Mutants of a minibinder against a plant Gag protein

The target is a Gag protein from the flowering-plant group Pentapetalae, possibly a single domain of it. The binder is a helical miniprotein of 65 residues.

Target sequence: MSTSRNTFHPALTVSNIKNNIPLILEIEKVQYATWAELFKIHARSHQVIHHIIPAAPEDTEVPKREDDPKLWTTLDATVLQWIYSTISTDLLQTIIEPDATSHATWDRLHDIFQDNQNSRAVTIEQDFSHVNMEYFPNGLTYCKRLKELADQLRNVDAPVSNDRLVLQMISGFSEAYNGVGTLLRQSNPLPQFYQARSMLTLEEAGMTKRAVTGASTVVMMTGSTVYPIGFNNSGQNRNNGGGKKGGNKKNNGKNRDGSRQNGGGGGGPHSGQQQQQ

Starting binder: MTEEELDRAINRSPNEPELQELFSAYRFYRGLVANPDLSPWVRRIARPTARKLLAAMEEELRESQ

Folding the sequences together gives this model.
Amino acid sequence: MSTSRNTFHPALTVSNIKNNIPLILEIEKVQYATWAELFKIHARSHQVIHHIIPAAPEDTEVPKREDDPKLWTTLDATVLQWIYSTISTDLLQTIIEPDATSHATWDRLHDIFQDNQNSRAVTIEQDFSHVNMEYFPNGLTYCKRLKELADQLRNVDAPVSNDRLVLQMISGFSEAYNGVGTLLRQSNPLPQFYQARSMLTLEEAGMTKRAVTGASTVVMMTGSTVYPIGFNNSGQNRNNGGGKKGGNKKNNGKNRDGSRQNGGGGGGPHSGQQQQQ
Amino acid sequence: MTEEELDRAINRSPNEPELQELFSAYRFYRGLVANPDLSPWVRRIARPTARKLLAAMEEELRESQ
């Protein structure tokens, strides 16, 4: 009767596990680590962790199935139901099996997400290595995508160091940005990503102003010698306005397909006052 | 037994906490069987599981009488 109340297992008092695990595990979302940690915390606090993570064989303090097979079966069914009720319908349809145990189901979820994580890491790595700024409307959007991919790689346990992130940013520069690329590569240590991003966007703004002003035509005026109104003294490049078709395949993987073009200054874009590095 | 009859019998049982967990699992699997958006495969697994849980609850209730 009520005198056996003090012998009830703590897991038998859980009425709705969603109150303690407030998220639903979905294969398309990067949340397995969070879900699994919340689930493990819940299982430990209710003394059923050994139903999903077997104790070491030499640990005699952990209950075994043989000690009370009926209680074990009830607790395992309870934990299995907790698993199934905290995952998405699509995932449930993938993993549900007849006569499954909580441990086997837990291991299968881990394997599914490990395999998914590995496959996603390969795909994200390919995207990261092939990002080029010409595919984007501006440098800020380009850097945002690089950061997104780096964050996604960290979330699948394949983190990118700051140095690698900065070097990848530079490798995707169009030829017009070679000057800022050289400055960044010569830094020791390499700057933080946010610093490199600021340098890129500042250079881009300067190039946009030069393209709009068209300053070199002033040098050609009859009877007067005037330097271009839209000076660019940044010595980093000579450049090319940013008229680009971002996102269009300008086929930059093999470079130099139409690059180059620095108007000179002076007696023509070719006065010798080009700037040097 | 109907779910209402089960619920009443469980509430009177000295093993109510264990029976409540089995009942919760039973209702979960019955929900899978009744969900038309799930594949026939899921229902094929859930139906016998629900029956096993029902049988286990009924046996425990008889033993506690």

The site on the target is a mostly helical stretch from Lys70 to Gln93, together with the loop from Ile96 to Asp99 and a patch around Phe8 and Leu12. All structures and changes in binding described here are predictions, with no measurement behind them. Each mutant is made from, and compared with, the best design so far, called the reference.

Q: Pro17, in the binder's second helix, rests on the target's Phe8. What does Pro17Arg do?

A: Computed binding stays about level, so the starting design remains the reference. Arginine only grazes the target's Leu12 and Thr13, and the binder shifts, losing some contact with target Thr74 and Thr78.

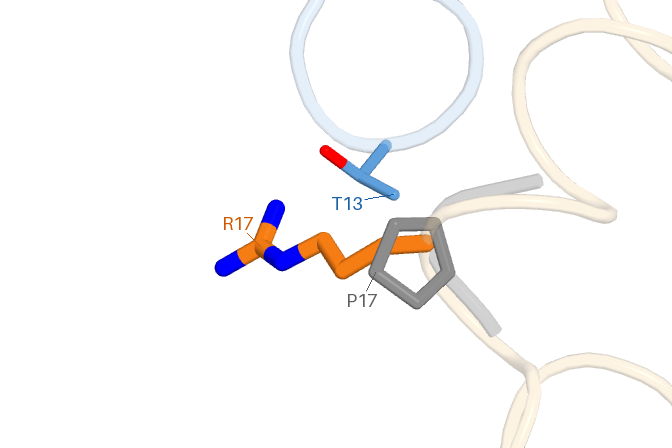
Pro17Arg, with the old side chain in gray, the new one in orange and the target's Thr13 in blue. In every panel, a dashed line is a polar contact in that particular model; the discussion ignores those that don't recur across predictions.

Q: Further along that helix, Leu32 lies against the target's Leu92. How does Leu32Tyr fare?

A: It ranks far lower and is dropped. The mutant cannot be placed reliably on the target; perhaps the larger, polar-tipped ring does not fit this hydrophobic spot.

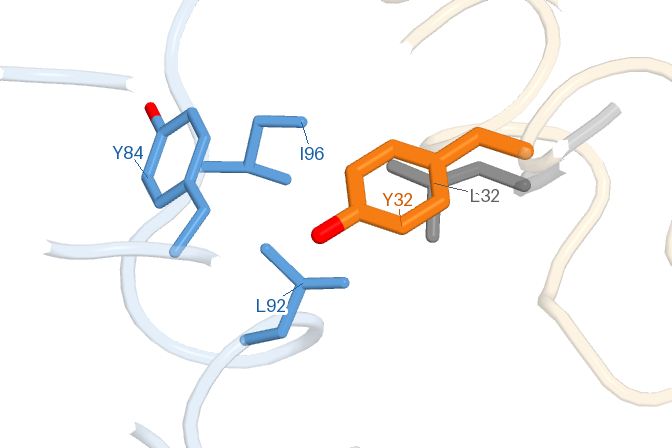
Leu32Tyr beside the target's Tyr84, Leu92 and Ile96.

Q: Ser39, in a binder loop, hydrogen-bonds to target Gln93, and Lys52, in the binder's third helix, forms a salt bridge with target Asp99. What follows from Ser39Leu with Lys52Leu?

A: The pair is expected to hurt and is set aside. No dependable structure emerges. A lost charge pair or extra bulk in the loop could be responsible, but the two cannot be separated.

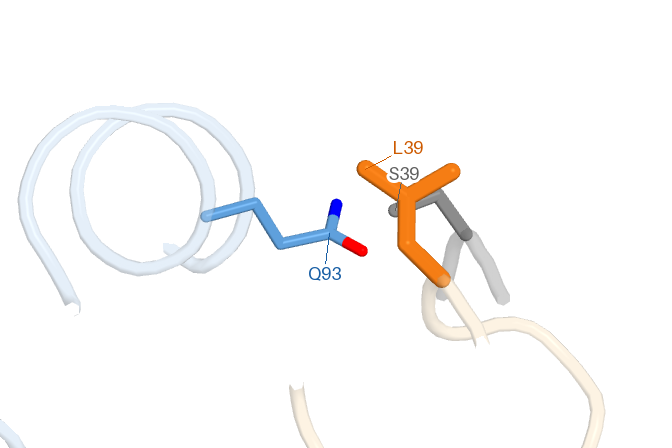
Ser39Leu with the target's Gln93.

Q: In the binder's second helix, Pro17 touches target Phe8 and Tyr29 meets target Tyr84. What about Pro17Thr with Tyr29Ile?

A: Computed binding goes down sharply, and the reference stands. The binder's position becomes uncertain. Losing the contact between aromatic rings is a plausible cause, though neither mutation is tested alone.

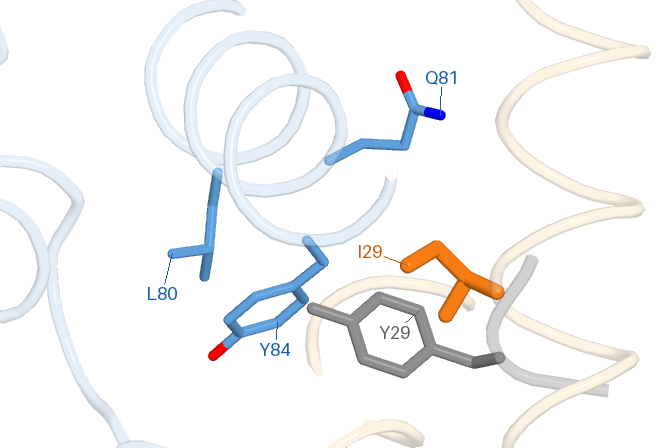
Tyr29Ile near the target's Leu80, Gln81 and Tyr84.

Q: Glu21, also in the binder's second helix, sits against the target's Leu12 and Thr78. Where does Glu21Tyr rank?

A: It roughly ties with the reference and is not kept. Tyrosine has the same partners. As the binder shifts, its Pro17 reaches target Thr13 and its Ser24 hydrogen-bonds to the backbone of target Ser15, while its Glu18 and Leu22 leave target Thr74. These gains and losses may cancel.

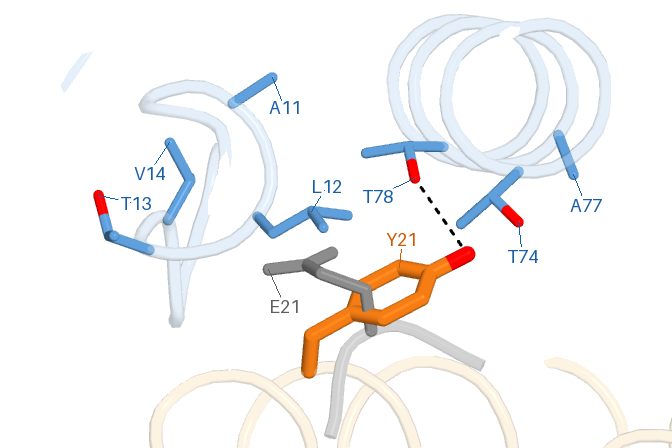
Glu21Tyr among target residues including Leu12, Thr13, Thr74 and Thr78.

Q: What happens when Pro17Tyr replaces the binder's proline next to target Phe8?

A: Little change in binding is predicted, so proline stays. The tyrosine leans on target Thr3, while binder Glu18 loses its hydrogen bond to target Thr74 and binder Glu21 leaves target Thr78. The ring seems only to trade contacts.

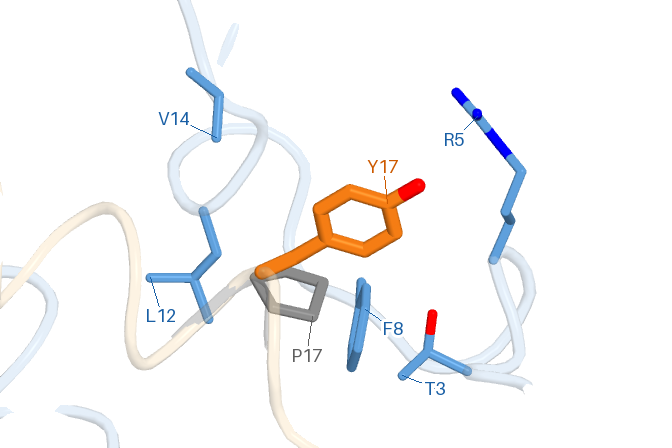
Pro17Tyr with target residues including Thr3, Phe8 and Leu12.

Q: Binder Glu21 touches target Leu12 and Thr78, and Phe28, on the same binder helix, covers target Gln81, Tyr84 and Ser85. How do Glu21Trp and Phe28Leu do together?

A: They are predicted to weaken binding greatly and are rejected. No trustworthy arrangement is found. Since position 21 tolerates tyrosine, suspicion falls on the lost phenylalanine ring, although tryptophan's bulk could also matter.

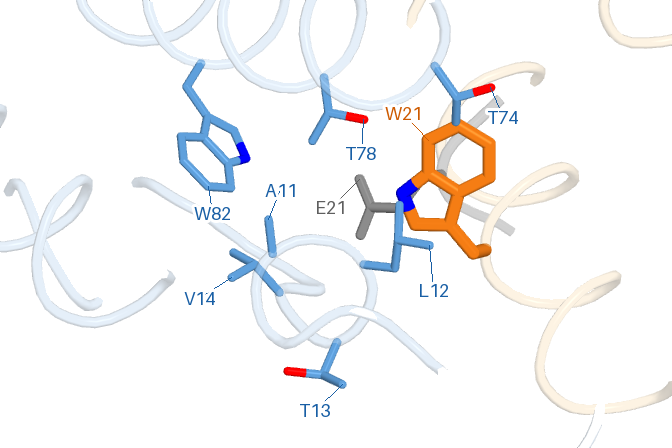
Glu21Trp among target residues including Leu12, Thr74, Thr78 and Trp82.

Q: The ring of binder Tyr29 lies against target Tyr84. What is the effect of Tyr29Gln?

A: This mutant scores far below the reference and is discarded. Its placement is unreliable, but a flexible, polar amide probably cannot replace a broad aromatic surface. A need for that surface also fits the earlier mutant containing Tyr29Ile.

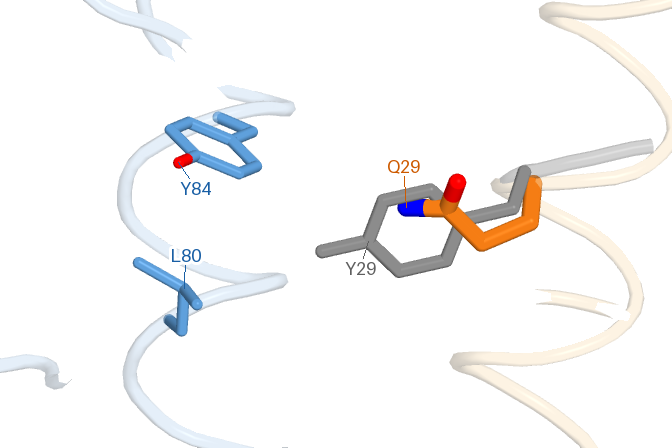
Tyr29Gln, overlaid on the reference's position, with the target's Leu80 and Tyr84.

Q: Leu22, in the binder's second helix, contacts target Thr74. What comes of Leu22Val?

A: The ranking hardly moves, and leucine is retained. The shorter valine only brushes Thr74, and binder Glu18 loses its hold on that threonine as the binder shifts. These contacts appear to count for little.

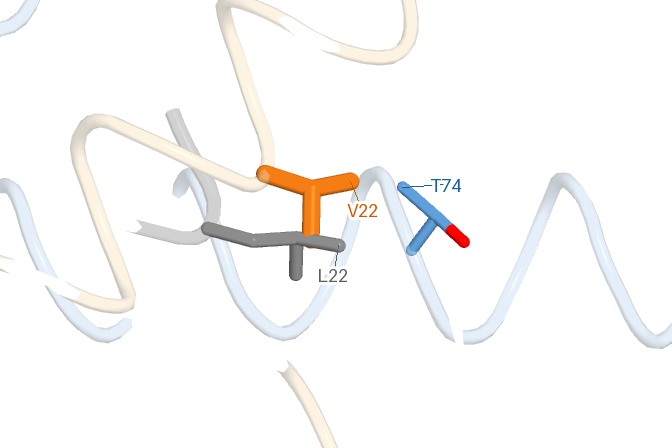
Leu22Val beside the target's Thr74.

Q: Trp41, in the binder's third helix, makes only glancing contact with target Gln93 and Ile96. How does Trp41Arg compare?

A: Computed binding goes up, and this mutant becomes the reference. Arginine forms a salt bridge with target Glu97 and a hydrogen bond to the backbone of target Ile96. Its long, positive side chain probably suits this acidic loop better than a loosely held ring, even though the binder moves and its Glu21 leaves target Thr78.

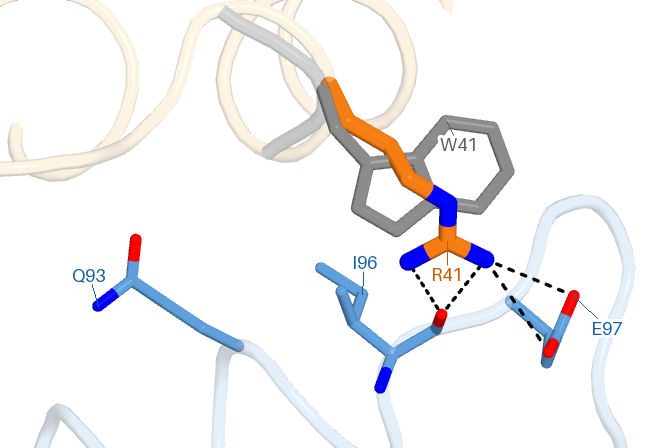
Trp41Arg with the target's Gln93, Ile96 and Glu97.

Q: Ala25, midway along the binder's second helix, touches target Gln81. What does Ala25Leu do?

A: It ranks far higher and is carried forward alongside Arg41. Leucine reaches target Ala77 as well as Gln81, likely filling space that a methyl group leaves empty. The binder resettles, so that its Glu21 touches and hydrogen-bonds to target Thr78, while its Leu32 parts from target Leu92.

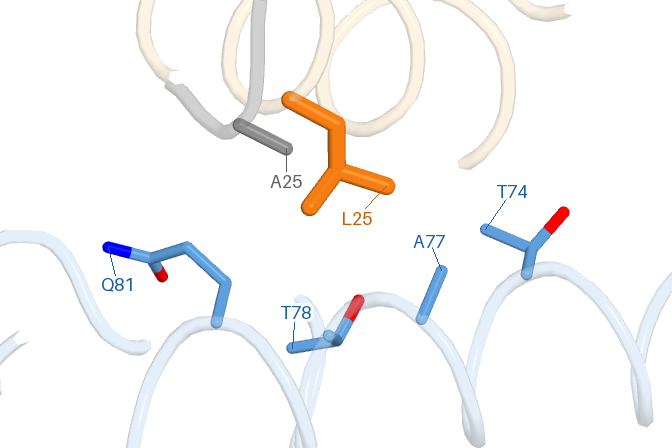
Ala25Leu with the target's Thr74, Ala77, Thr78 and Gln81.

Q: In the binder's third helix, Pro48 has no consistent target partner and Glu60 forms a salt bridge with target Lys70. What about Pro48Gln with Glu60Tyr?

A: The pair is expected to help, and both mutations join the reference. Gln48 merely skims target Pro98 and Tyr60 makes no lasting contact, so their own contacts do not explain the gain. Elsewhere, binder Leu22 and Leu32 regain target Thr74 and Leu92 respectively, and binder Ser39 picks up a hydrogen bond to target Gln93. Removing a proline may steady the helix, but neither mutation can be credited alone.

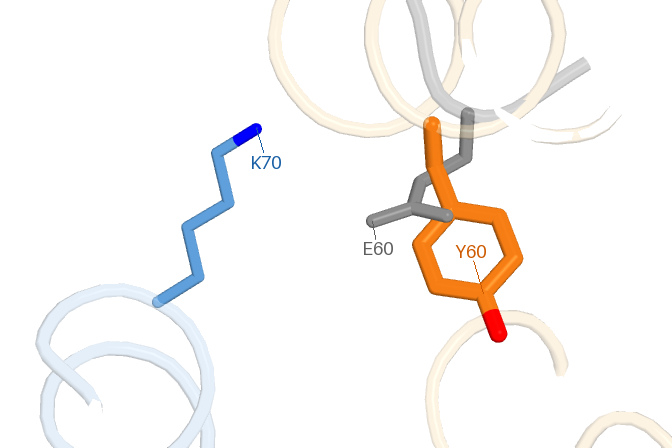
Glu60Tyr with the target's Lys70.

Q: Binder Ser39 hydrogen-bonds to target Gln93 through both backbone and side chain. Where does Ser39Ala land?

A: It scores about the same as the reference, which keeps serine. The backbone bond survives, and binder Glu18 gains a hydrogen bond to target Thr74. The serine hydroxyl seems dispensable.

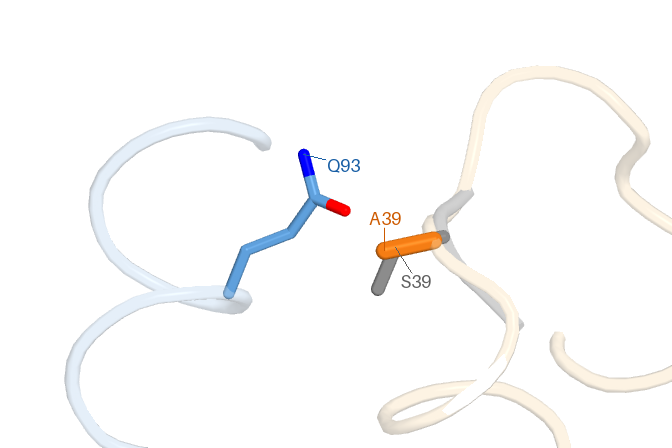
Ser39Ala beside the target's Gln93.

Q: Binder Arg41 bonds to target Glu97 and the Ile96 backbone, and binder Val42 nestles against target Gln93 and Ile96. What follows from Arg41Phe with Val42Ile?

A: Computed binding goes down steeply, so neither is adopted. Phenylalanine finds no stable partner, isoleucine keeps valine's contacts, and binder Ser39 loses a hydrogen bond to target Gln93. The missing arginine bonds are the likeliest cause, though crowding by isoleucine is not excluded.

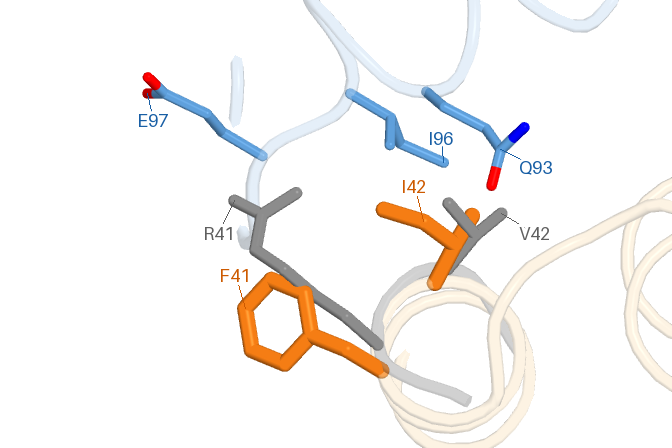
Arg41Phe and Val42Ile with the target's Gln93, Ile96 and Glu97.

Q: Binder Phe28 rests on target Gln81 and Tyr84, and Glu59, in the binder's third helix, forms a salt bridge with target Lys70. How do Phe28Val and Glu59Trp fare?

A: They rank far lower, leaving the reference unchanged. The bound arrangement is uncertain. Both an aromatic ring and a negative charge are removed, and either could matter, though the large drop echoes the other mutant lacking Phe28.

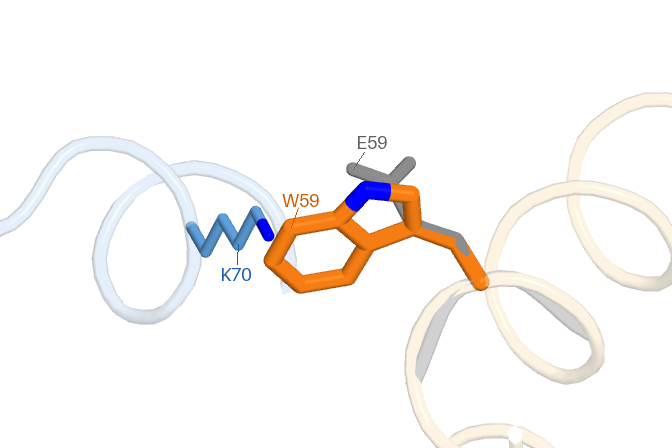
Glu59Trp, overlaid on the reference's position, with the target's Lys70.

The best design overall carries Ala25Leu, Trp41Arg, Pro48Gln and Glu60Tyr. It ranks far above the start, and its interface is predicted with confidence.

Final binder: MTEEELDRAINRSPNEPELQELFSLYRFYRGLVANPDLSPRVRRIARQTARKLLAAMEEYLRESQ

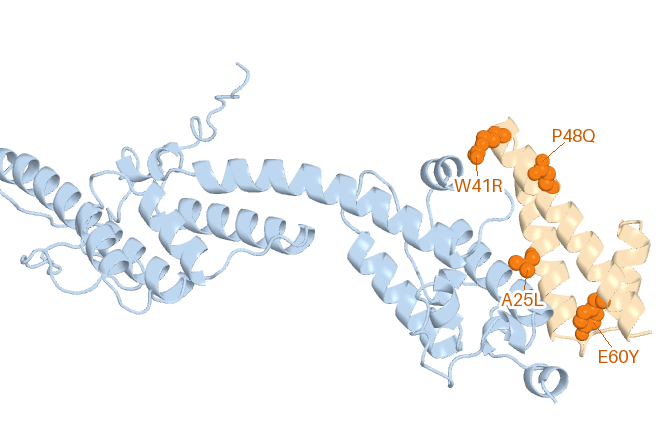
The final complex, with the target pale blue, the binder pale orange and the side chains that differ from the start as orange spheres.

The predictions favor a binder whose second helix lays a hydrophobic face on the target: leucine at 25 against target Ala77 and Gln81, aromatic rings at 28 and 29 against target Tyr84, and leucine at 32 beside target Leu92. On the third helix they favor arginine at 41 for target Glu97 and the Ile96 backbone. The top-ranked design also keeps its Val42 and Ile45 on target Ile96, its Lys52 opposite target Asp99, and its Glu59 and Glu63 opposite target Lys70, with Gln48 and Tyr60 supported only as a pair.

Binder positions 17, 21, 22 and 39 accept the single mutations tried, without predicted gain. The predictions argue most directly against tyrosine at 32 and glutamine at 29 and, on the less certain evidence of double mutants, against giving up Phe28, Arg41 or Lys52.